Side-chain substitutions in a minibinder against an arrestin-like protein

The target is an arrestin-like N-terminal domain-containing protein from Planctomycetota.

Target sequence: MIQIKIENEASVFTPGDQINGVVHWSDLTGDSLEVRLIWFTIGKGDRDFELVATHRVVSYGPSGSERFQFEAPRRPQSFSGKLISLQWAIEAIVFPDQDAARVDLVISNSGQEINIAESSE

Starting minibinder sequence: MKYFNKEELEKLYSKVVKDLIVNGFSKEFSEEQKNVIKELEKILTEDFEKFFKPYENSEEEPPEEVLKNFDEFYELIEKGKKLLQ

Predicted starting complex, target first:
Amino acid sequence: MIQIKIENEASVFTPGDQINGVVHWSDLTGDSLEVRLIWFTIGKGDRDFELVATHRVVSYGPSGSERFQFEAPRRPQSFSGKLISLQWAIEAIVFPDQDAARVDLVISNSGQEINIAESSE
Amino acid sequence: MKYFNKEELEKLYSKVVKDLIVNGFSKEFSEEQKNVIKELEKILTEDFEKFFKPYENSEEEPPEEVLKNFDEFYELIEKGKKLLQ
């Protein structure tokens, strides 16, 4: 079992913000556990993905917890369109089994996801 | 111009939008950029299914209004590329 908790239950960030959290795990088998800051696209066209930052768990064992910190990048911004979306996430993944947990984030200059599908202006 | 392929149009759209999201925005997402993306989405969703799909991959030339709408699509693609600058 893997759980990711973001400090103050935050899910929206602006560039330069610190993304602070804790990964909790129990009853894991495997060699290593990583916490990753990623973005990816969903929808039409080719899929893009970027691994922006990695926190490798130092005191890995069958159970435990560890703090992590990432800095929210300047770009790309979280985006939602009818045909394509760009999403940010923190993902904790165990190797080699590749069990994972994920928490979705918004990173944008305005503090809101750029949303074309419902934009009224 | 006699052949319309939705997948090819979607690839052009996707490339422009991804370039705008990933490479073009350093500070603020402009209203021009939002409008270009919104218009392209409308062509590829609502307008395409209603007005263009009967002519997709057709050997027959579609009506002039359909051809004009595809010209508008390509003009929007070029506008999106220029907004990257």
């Amino acid at each position: 079992m893997i759980q990711i908790k973001i400090e103050n239950e935050a899910s929206v960030f602006t560039p330069g913000d610190q993304i602070n959290g804790v990964v909790h795990w129990s009853d894991l088998t495997g060699d290593s556990l990583e916490v990753r800051l990623i973005w990816f696209t969903i929808g039409k066209g080719d899929r893009d993905f970027e691994l922006v930052a990695t926190h490798r768990v130092v005191s890995y064992g069958p159970s435990g917890s560890e703090r992590f910190q990432f800095e929210a990048p300047r770009r790309p911004q979280s985006f939602s369109g009818k045909l394509i979306s760009l999403q940010w996430a923190i993902e904790a993944i165990v190797f080699p089994d590749q069990d994972a947990a994920r928490v979705d984030l918004v990173i944008s200059n305005s503090g809101q996801e750029i949303n074309i599908a419902e934009s009224s202006e | 111009m006699k052949y319309f392929n939705k997948e090819e149009l979607e690839k052009l759209y996707s490339k422009v939008v991804k370039d705008l999201i990933v490479n073009g925005f350093s500070k603020e997402f402009s209203e021009e950029q939002k409008n270009v993306i919104k218009e392209l989405e409308k062509i590829l969703t609502e307008d395409f299914e209603k007005f263009f799909k009967p002519y997709e991959n057709s050997e027959e030339e579609p009506p002039e209004e359909v051809l004009k709408n595809f010209d508008e699509f390509y003009e929007l693609i070029e506008k999106g590329k220029k907004l990257l600058q």

Every structure here is a computed model of target and binder together, and every binding outcome is a prediction from those models rather than a measurement.

Step 1 changes binder Tyr13 to Val, Glu31 to Leu, Lys34 to Arg and Glu41 to Pro. Tyr13, on helix 1, rests against target Leu83 and Ile84. On helix 2, Glu31 grazes target Glu121, Lys34 meets target Ile116, and Glu41 lies along target Gly81, Lys82 and Leu83, hydrogen bonding to the Lys82 backbone. The variant ranks worse than the starting design, which remains the parent sequence. Val13 keeps only Leu83, Pro41 hardly reaches it, and the other two make no lasting contact. Lost packing and a proline within a helix are both plausible causes.

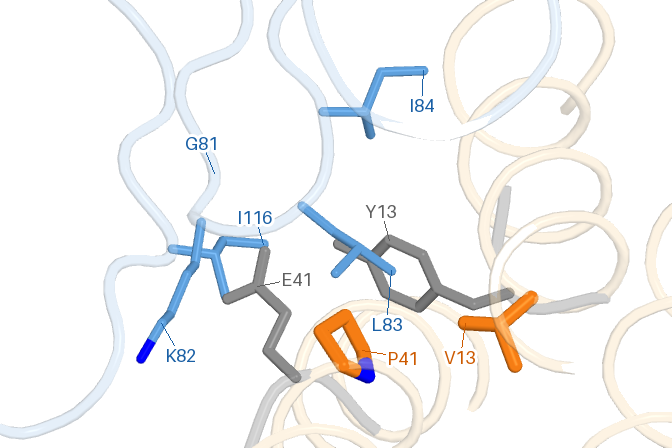
Glu41 to Pro and Tyr13 to Val, with old side chains in gray, new ones in orange, and target Gly81, Lys82, Leu83, Ile84 and Ile116 in blue. Only one of the repeated predictions is pictured each time, with dashes for its possible hydrogen bonds; only those that persist from model to model count as bonds in the text.

Step 2 changes binder Val22 to Pro in helix 1, where the valine touches target Trp39 and Pro76. Predicted affinity falls. The variant cannot be placed reliably on the target, so its contacts are unknown. Proline lacks the backbone amide hydrogen that a helix uses for bonding, and it may distort this stretch.

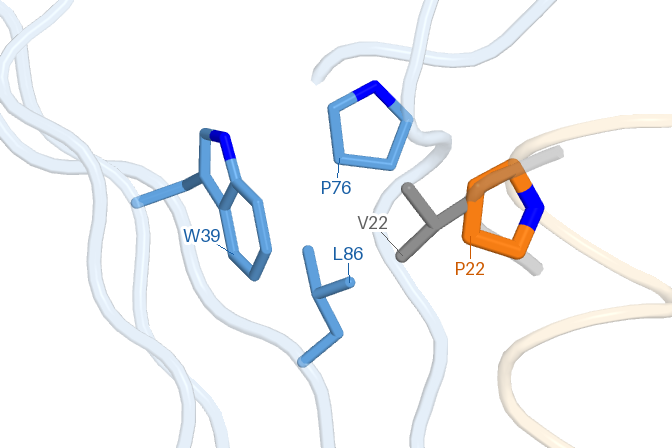
Val22 to Pro, with target Trp39, Pro76 and Leu86.

In step 3, binder Phe25 to Val replaces a helix 1 ring that only brushes target Arg75 and Gln77. The ranking is about the same, and the parent sequence is kept. Val25 has no persistent partner on the target, suggesting that the ring's light contacts contribute little.

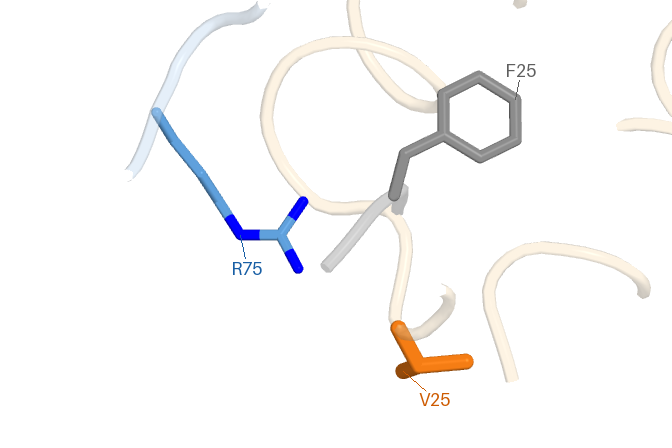
Phe25 to Val near target Arg75, with the old binder overlaid on the new pose.

Step 4 changes binder Lys18 to Asp. This helix 1 lysine lies against target Thr41, Asp48 and Ile84, forms a salt bridge with Asp48, and hydrogen bonds to the backbone of target Asp46. The substitution is expected to reduce affinity. No dependable binding arrangement emerges, but a short, negative side chain probably forfeits both polar interactions and may be repelled by the two target aspartates.

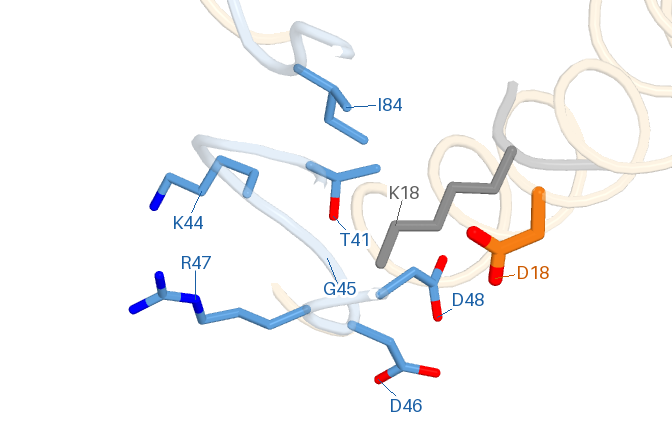
Lys18 to Asp, with target Thr41, Lys44 through Asp48, and Ile84.

Step 5 changes binder Glu41 to Val, at the helix 2 site that contacts target Gly81 through Leu83 and bonds to the Lys82 backbone. This design ranks far worse, and its position on the target is uncertain. A valine side chain offers neither a hydrogen bond nor a charge to complement the lysine, which may explain the large loss.

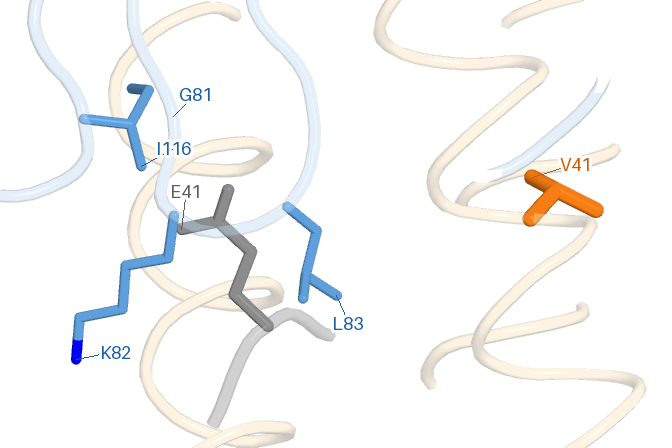
Glu41 to Val, overlaid on the earlier design's pose, with target Gly81, Lys82, Leu83 and Ile116.

In step 6, binder Phe29 to Trp enlarges a loop residue that sits against target Phe79 and Ile114. Predicted affinity is essentially unchanged, and the substitution is not adopted. Trp29 keeps both partners and reaches target Ile116, while binder Val17 loses target Ile84. The gain and loss may offset each other.

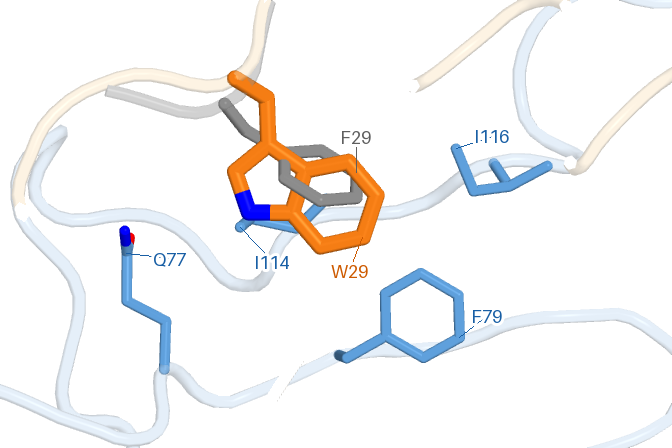
Phe29 to Trp, with target Gln77, Phe79, Ile114 and Ile116.

Step 7 changes binder Val22 to Ile, adding one carbon to the side chain beside target Trp39 and Pro76. The modelled interface improves, and Ile22 enters the parent sequence. It retains Trp39, and its backbone hydrogen bonds to target Arg75. Meanwhile, binder Ser14 loses its bond to the target Lys44 backbone, and binder Lys18 parts from target Thr41. The larger hydrophobic group may fill the space by Trp39 better, although this mixed exchange of contacts does not settle the reason.

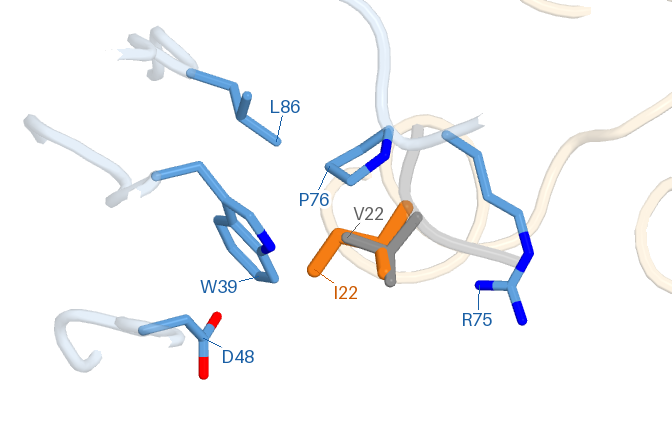
Val22 to Ile, with target Trp39, Asp48, Arg75, Pro76 and Leu86.

Step 8 combines binder Ser14 to Asp, Phe25 to Tyr, Glu41 to Leu and Glu46 to Arg. In the parent sequence, Ser14 skims target Lys44, Gly45 and Ile84, and Phe25 has no regular contact. Glu41 lies along target Gly81 through Leu83, now bonding to the backbones of both Lys82 and Leu83, and Glu46 forms a salt bridge with target Lys82. Predicted affinity falls sharply, with no trustworthy placement of the binder. A likely contributor is the removal of both acids near Lys82, one of them replaced by a positive charge, but the individual effects cannot be separated.

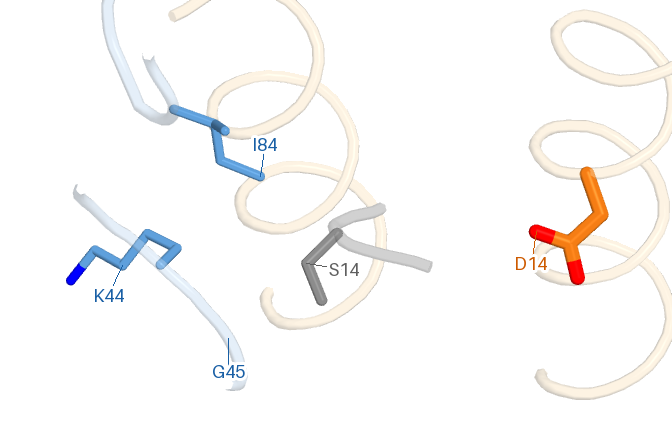
Ser14 to Asp, overlaid on the earlier design's pose, with target Lys44, Gly45 and Ile84.

In step 9, binder Glu41 to Asp shortens the side chain that bonds to the target backbone at Lys82 and Leu83. The design ranks better, so Asp41 is carried forward with Ile22. Asp41 rests against Lys82 without those hydrogen bonds. Binder Ile21 gains target Ile84 and binder Phe25 gains target Phe79, while Ile22 loses its bond to target Arg75. Perhaps the shorter acid preserves a favorable charge near Lys82 while letting helix 1 settle onto the hydrophobic surface.

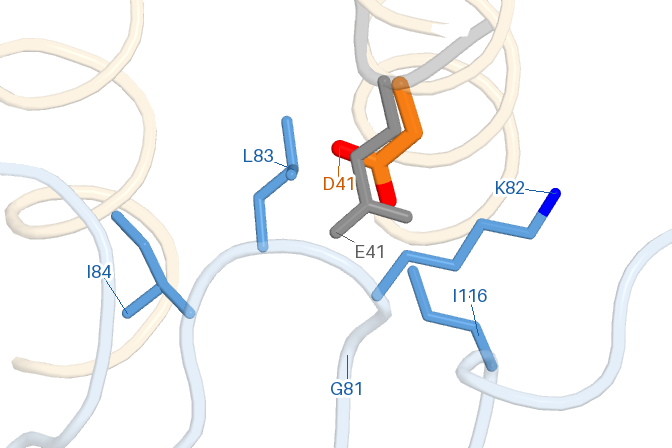
Glu41 to Asp, with target Gly81 through Ile84 and Ile116.

Step 10 changes binder Ile21 to Met, Asn23 to Asp, Phe29 to Glu and Lys34 to Gln. Ile21, on helix 1, contacts target Phe79, Ile84 and Leu86, and Asn23 just reaches target Arg75. Phe29 touches target Ile114, and Lys34 spans target Ile114 and Ile116. The modelled interface deteriorates. Met21, Asp23 and Gln34 keep their predecessors' partners, but Glu29 disengages, and binder Ile22 loses a contact it had with target Asp48. Putting a charge in place of a ring beside Ile114 could be costly, though this step does not isolate it.

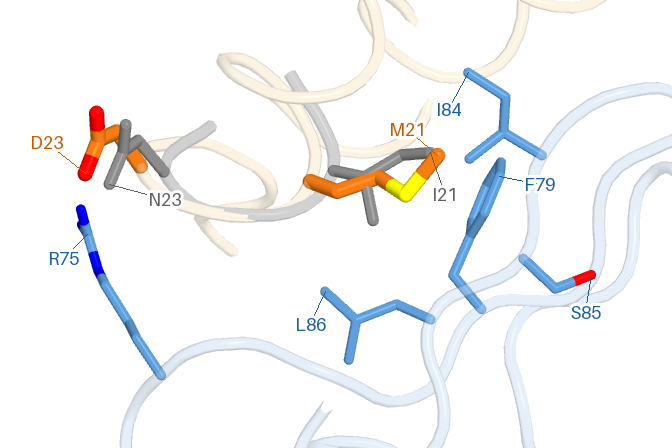
Ile21 to Met and Asn23 to Asp, with target Arg75, Phe79, Ile84, Ser85 and Leu86.

Step 11 brings together binder Ile21 to Met, Ile22 to Ala, Ser26 to Trp and Lys34 to Leu. Ile21 sits on target Phe79, Ile84 and Leu86, and Ile22 on target Trp39 and Asp48. Ser26 grazes target Arg74 and Arg75, and Lys34 meets target Ile114 and Ile116. The combination is expected to reduce affinity greatly. Met21 keeps Phe79 but shifts to Ile114 and Ile116, and Ala22 has only a backbone bond to Arg75. Trp26 makes glancing contacts, Leu34 keeps Ile116, and the salt bridge from binder Glu46 to target Lys82 disappears. The pattern suggests that helix 1 sits differently without its two isoleucines, although any of the substitutions could contribute.

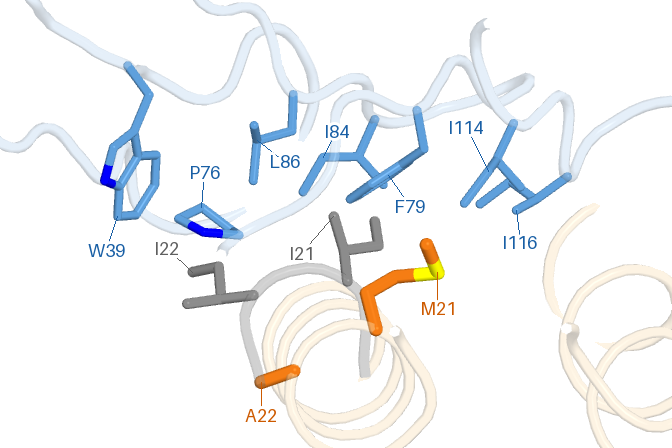
Ile21 to Met and Ile22 to Ala, with target Trp39, Pro76, Phe79, Ile84, Leu86, Ile114 and Ile116.

In step 12, binder Phe52 to Leu alters a helix 2 residue that has no sustained contact with the target. The ranking hardly moves, and the parent sequence stands. Leu52 also stays out of the interface, which probably explains the indifference.

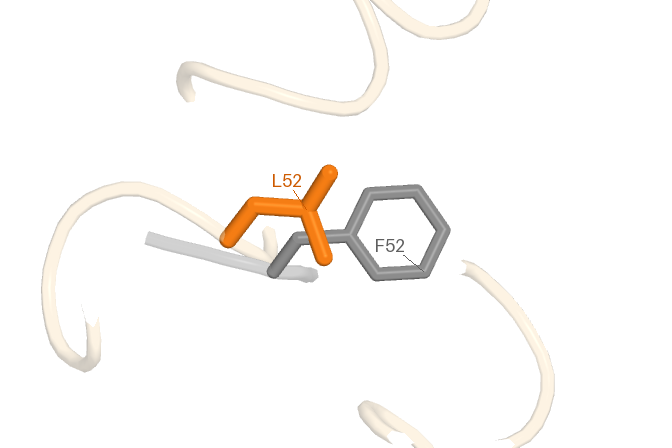
Phe52 to Leu, with no target residue near enough to be drawn.

Step 13 changes binder Phe25 to Ala. By now the ring lies against target Phe79 and Ile114, and the residue's backbone hydrogen bonds to target Gln77. Predicted affinity stays about level, and Phe25 is retained. Ala25 maintains none of these interactions, so the contacts do not explain the result. A residue can evidently look well engaged in a model and still be dispensable to the prediction.

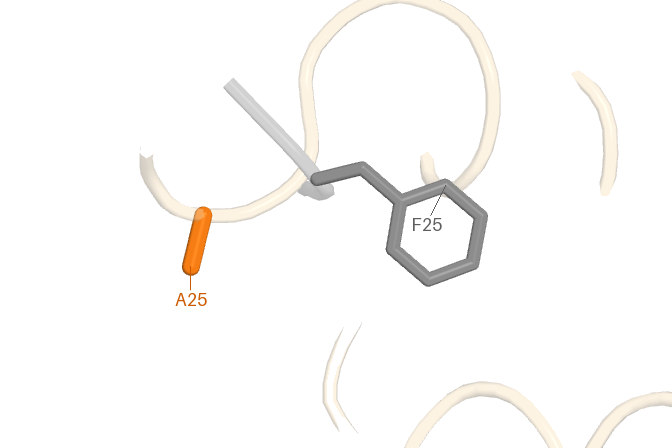
Phe25 to Ala, with the old binder overlaid on the new pose and no target residue near enough to be drawn.

Step 14 changes binder Ser14 to Phe, Ile21 to Val, Ile22 to Val and Phe29 to Leu. Ser14 lightly touches target Lys44, Gly45 and Ile84, the two isoleucines together cover target Trp39, Asp48, Phe79, Ile84 and Leu86, and Phe29 meets target Ile114. The modelled interface deteriorates markedly. Phe14 presses against target Lys44, Leu83 and Ile84, and Leu29 adds Phe79. However, binder Val21 and Tyr13 both lose Ile84, binder Phe25 loses Phe79, and Val22 trades Asp48 for a backbone bond to target Arg75. The new ring may crowd its neighbors while the valines underfill their sites. Step 7 supports a cost for Val22, but not its share of this loss.

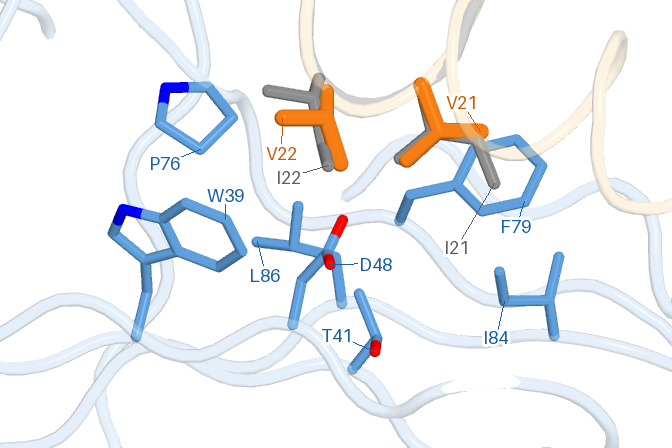
Ile22 to Val and Ile21 to Val, with target Trp39, Thr41, Asp48, Pro76, Phe79, Ile84 and Leu86.

In step 15, binder Asp41 to Leu exchanges the acid beside target Lys82 for a nonpolar side chain of similar shape. Predicted affinity falls steeply, and the model leaves the binder's location in doubt. As with valine in step 5, the result suggests that hydrophobic bulk cannot stand in for a carboxylate here.

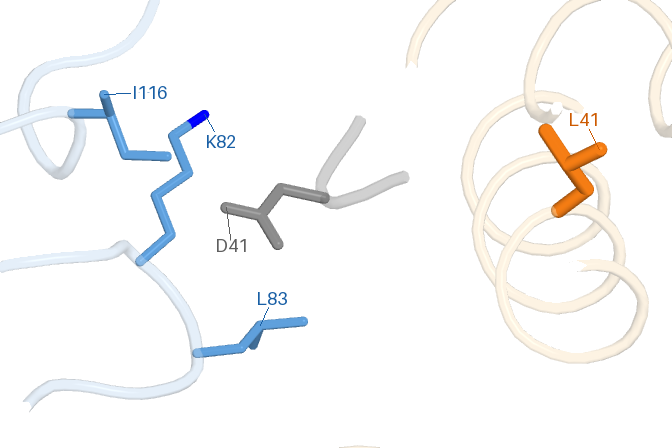
Asp41 to Leu, overlaid on the earlier design's pose, with target Lys82, Leu83 and Ile116.

Step 16 combines binder Gln33 to Glu, Lys34 to Ile and Phe52 to Leu on helix 2 with Phe70 to Leu on helix 3. Of the old residues, only Lys34 consistently touches the target, at Ile114 and Ile116. The set is expected to enhance affinity, and all four substitutions join the parent sequence. Ile34 contacts Ile114 alone, and the other three remain off the interface. A nonpolar side chain may suit this hydrophobic patch better than lysine, but effects within the binder are also possible. Leu52 alone is neutral in step 12, and none of the others is isolated, so the credit belongs to the group.

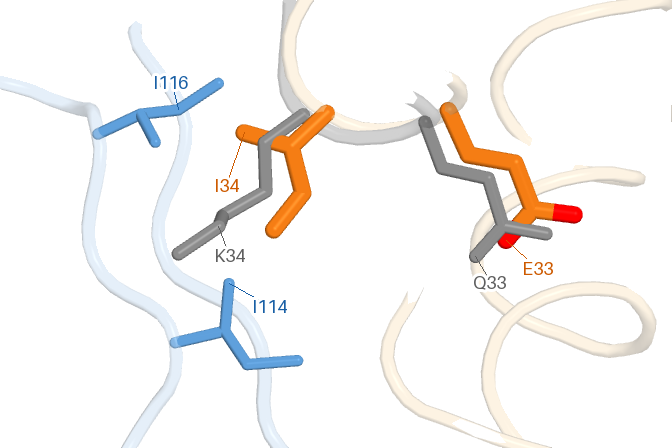
Lys34 to Ile and Gln33 to Glu, with target Ile114 and Ile116.

Step 17 changes binder Asp41 to Lys, reversing the charge that rests against target Lys82. The variant ranks far worse. Lys41 still touches Lys82 and hydrogen bonds to the backbone of target Ala117. Helix 1 picks up contacts with target Lys44, Arg75 and Phe79, but binder Tyr13 and Ile21 lose target Ile84, and binder Ile22 loses target Asp48. Repulsion between the lysines may shift the binder, consistent with the preference for an acid across all the variants at position 41.

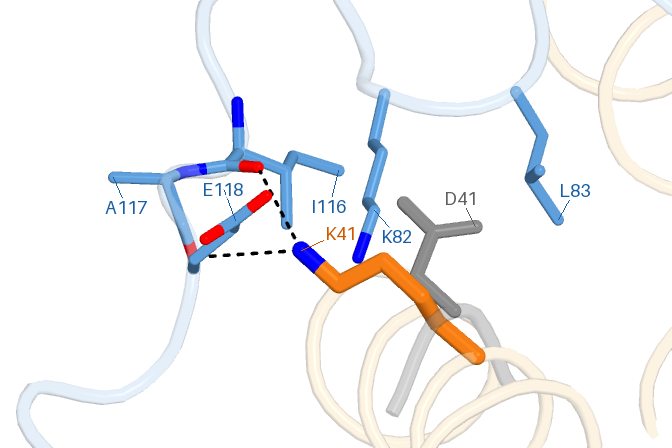
Asp41 to Lys, with target Lys82, Leu83, Ile116, Ala117 and Glu118.

In step 18, binder Lys38 to Pro replaces a helix 2 residue that leans on target Ile116. Predicted affinity falls, and Lys38 stays. Pro38 scarcely reaches Ile116, binder Ile34 loses target Ile114, and binder Glu46 loses its salt bridge with target Lys82. Losses on both sides of the proline suggest a disturbance along the helix.

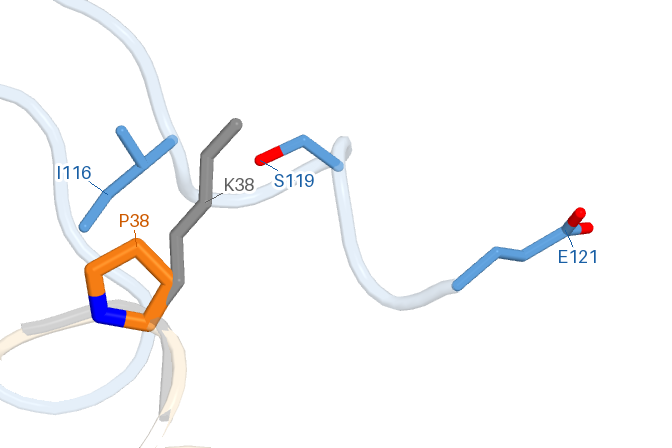
Lys38 to Pro, with target Ile116, Ser119 and Glu121.

The best design overall is the one from step 16, carrying Val22 to Ile, Gln33 to Glu, Lys34 to Ile, Glu41 to Asp, Phe52 to Leu and Phe70 to Leu. It ranks far better than the starting design, and its interface is predicted with confidence.

Final minibinder sequence: MKYFNKEELEKLYSKVVKDLIINGFSKEFSEEEINVIKELDKILTEDFEKFLKPYENSEEEPPEEVLKNLDEFYELIEKGKKLLQ

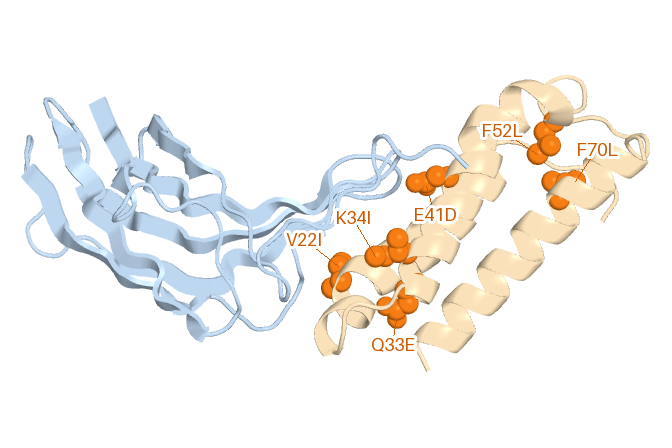
The whole final complex, with the target in pale blue, the binder in pale orange, and side chains that differ from the start as orange spheres.

For this target, the predictions favor two intact helices that cover a hydrophobic surface and place complementary charges beside it. On binder helix 1, they favor lysine at 18, paired with target Asp48, and isoleucine over valine at 22, against target Trp39. Binder Tyr13 and Ile21 cover target Phe79, Leu83, Ile84 and Leu86 between them, although the case for these bulky side chains rests on contacts and combined substitutions.

On helix 2, the clearest preference is for an acid at position 41 beside target Lys82, with aspartate ahead of glutamate. Binder Glu46 supplies a salt bridge to the same lysine, and binder Leu44 and Thr45 cover target Leu83. Binder Ile34, Ile37 and Lys38 present nonpolar surface to the patch formed by target Phe79, Ile114 and Ile116. Binder positions 25 and 52 tolerate smaller nonpolar residues, and 29 accepts either phenylalanine or tryptophan. The predictions argue against a hydrophobic or positive residue at 41, aspartate at 18, and proline within either contacting helix.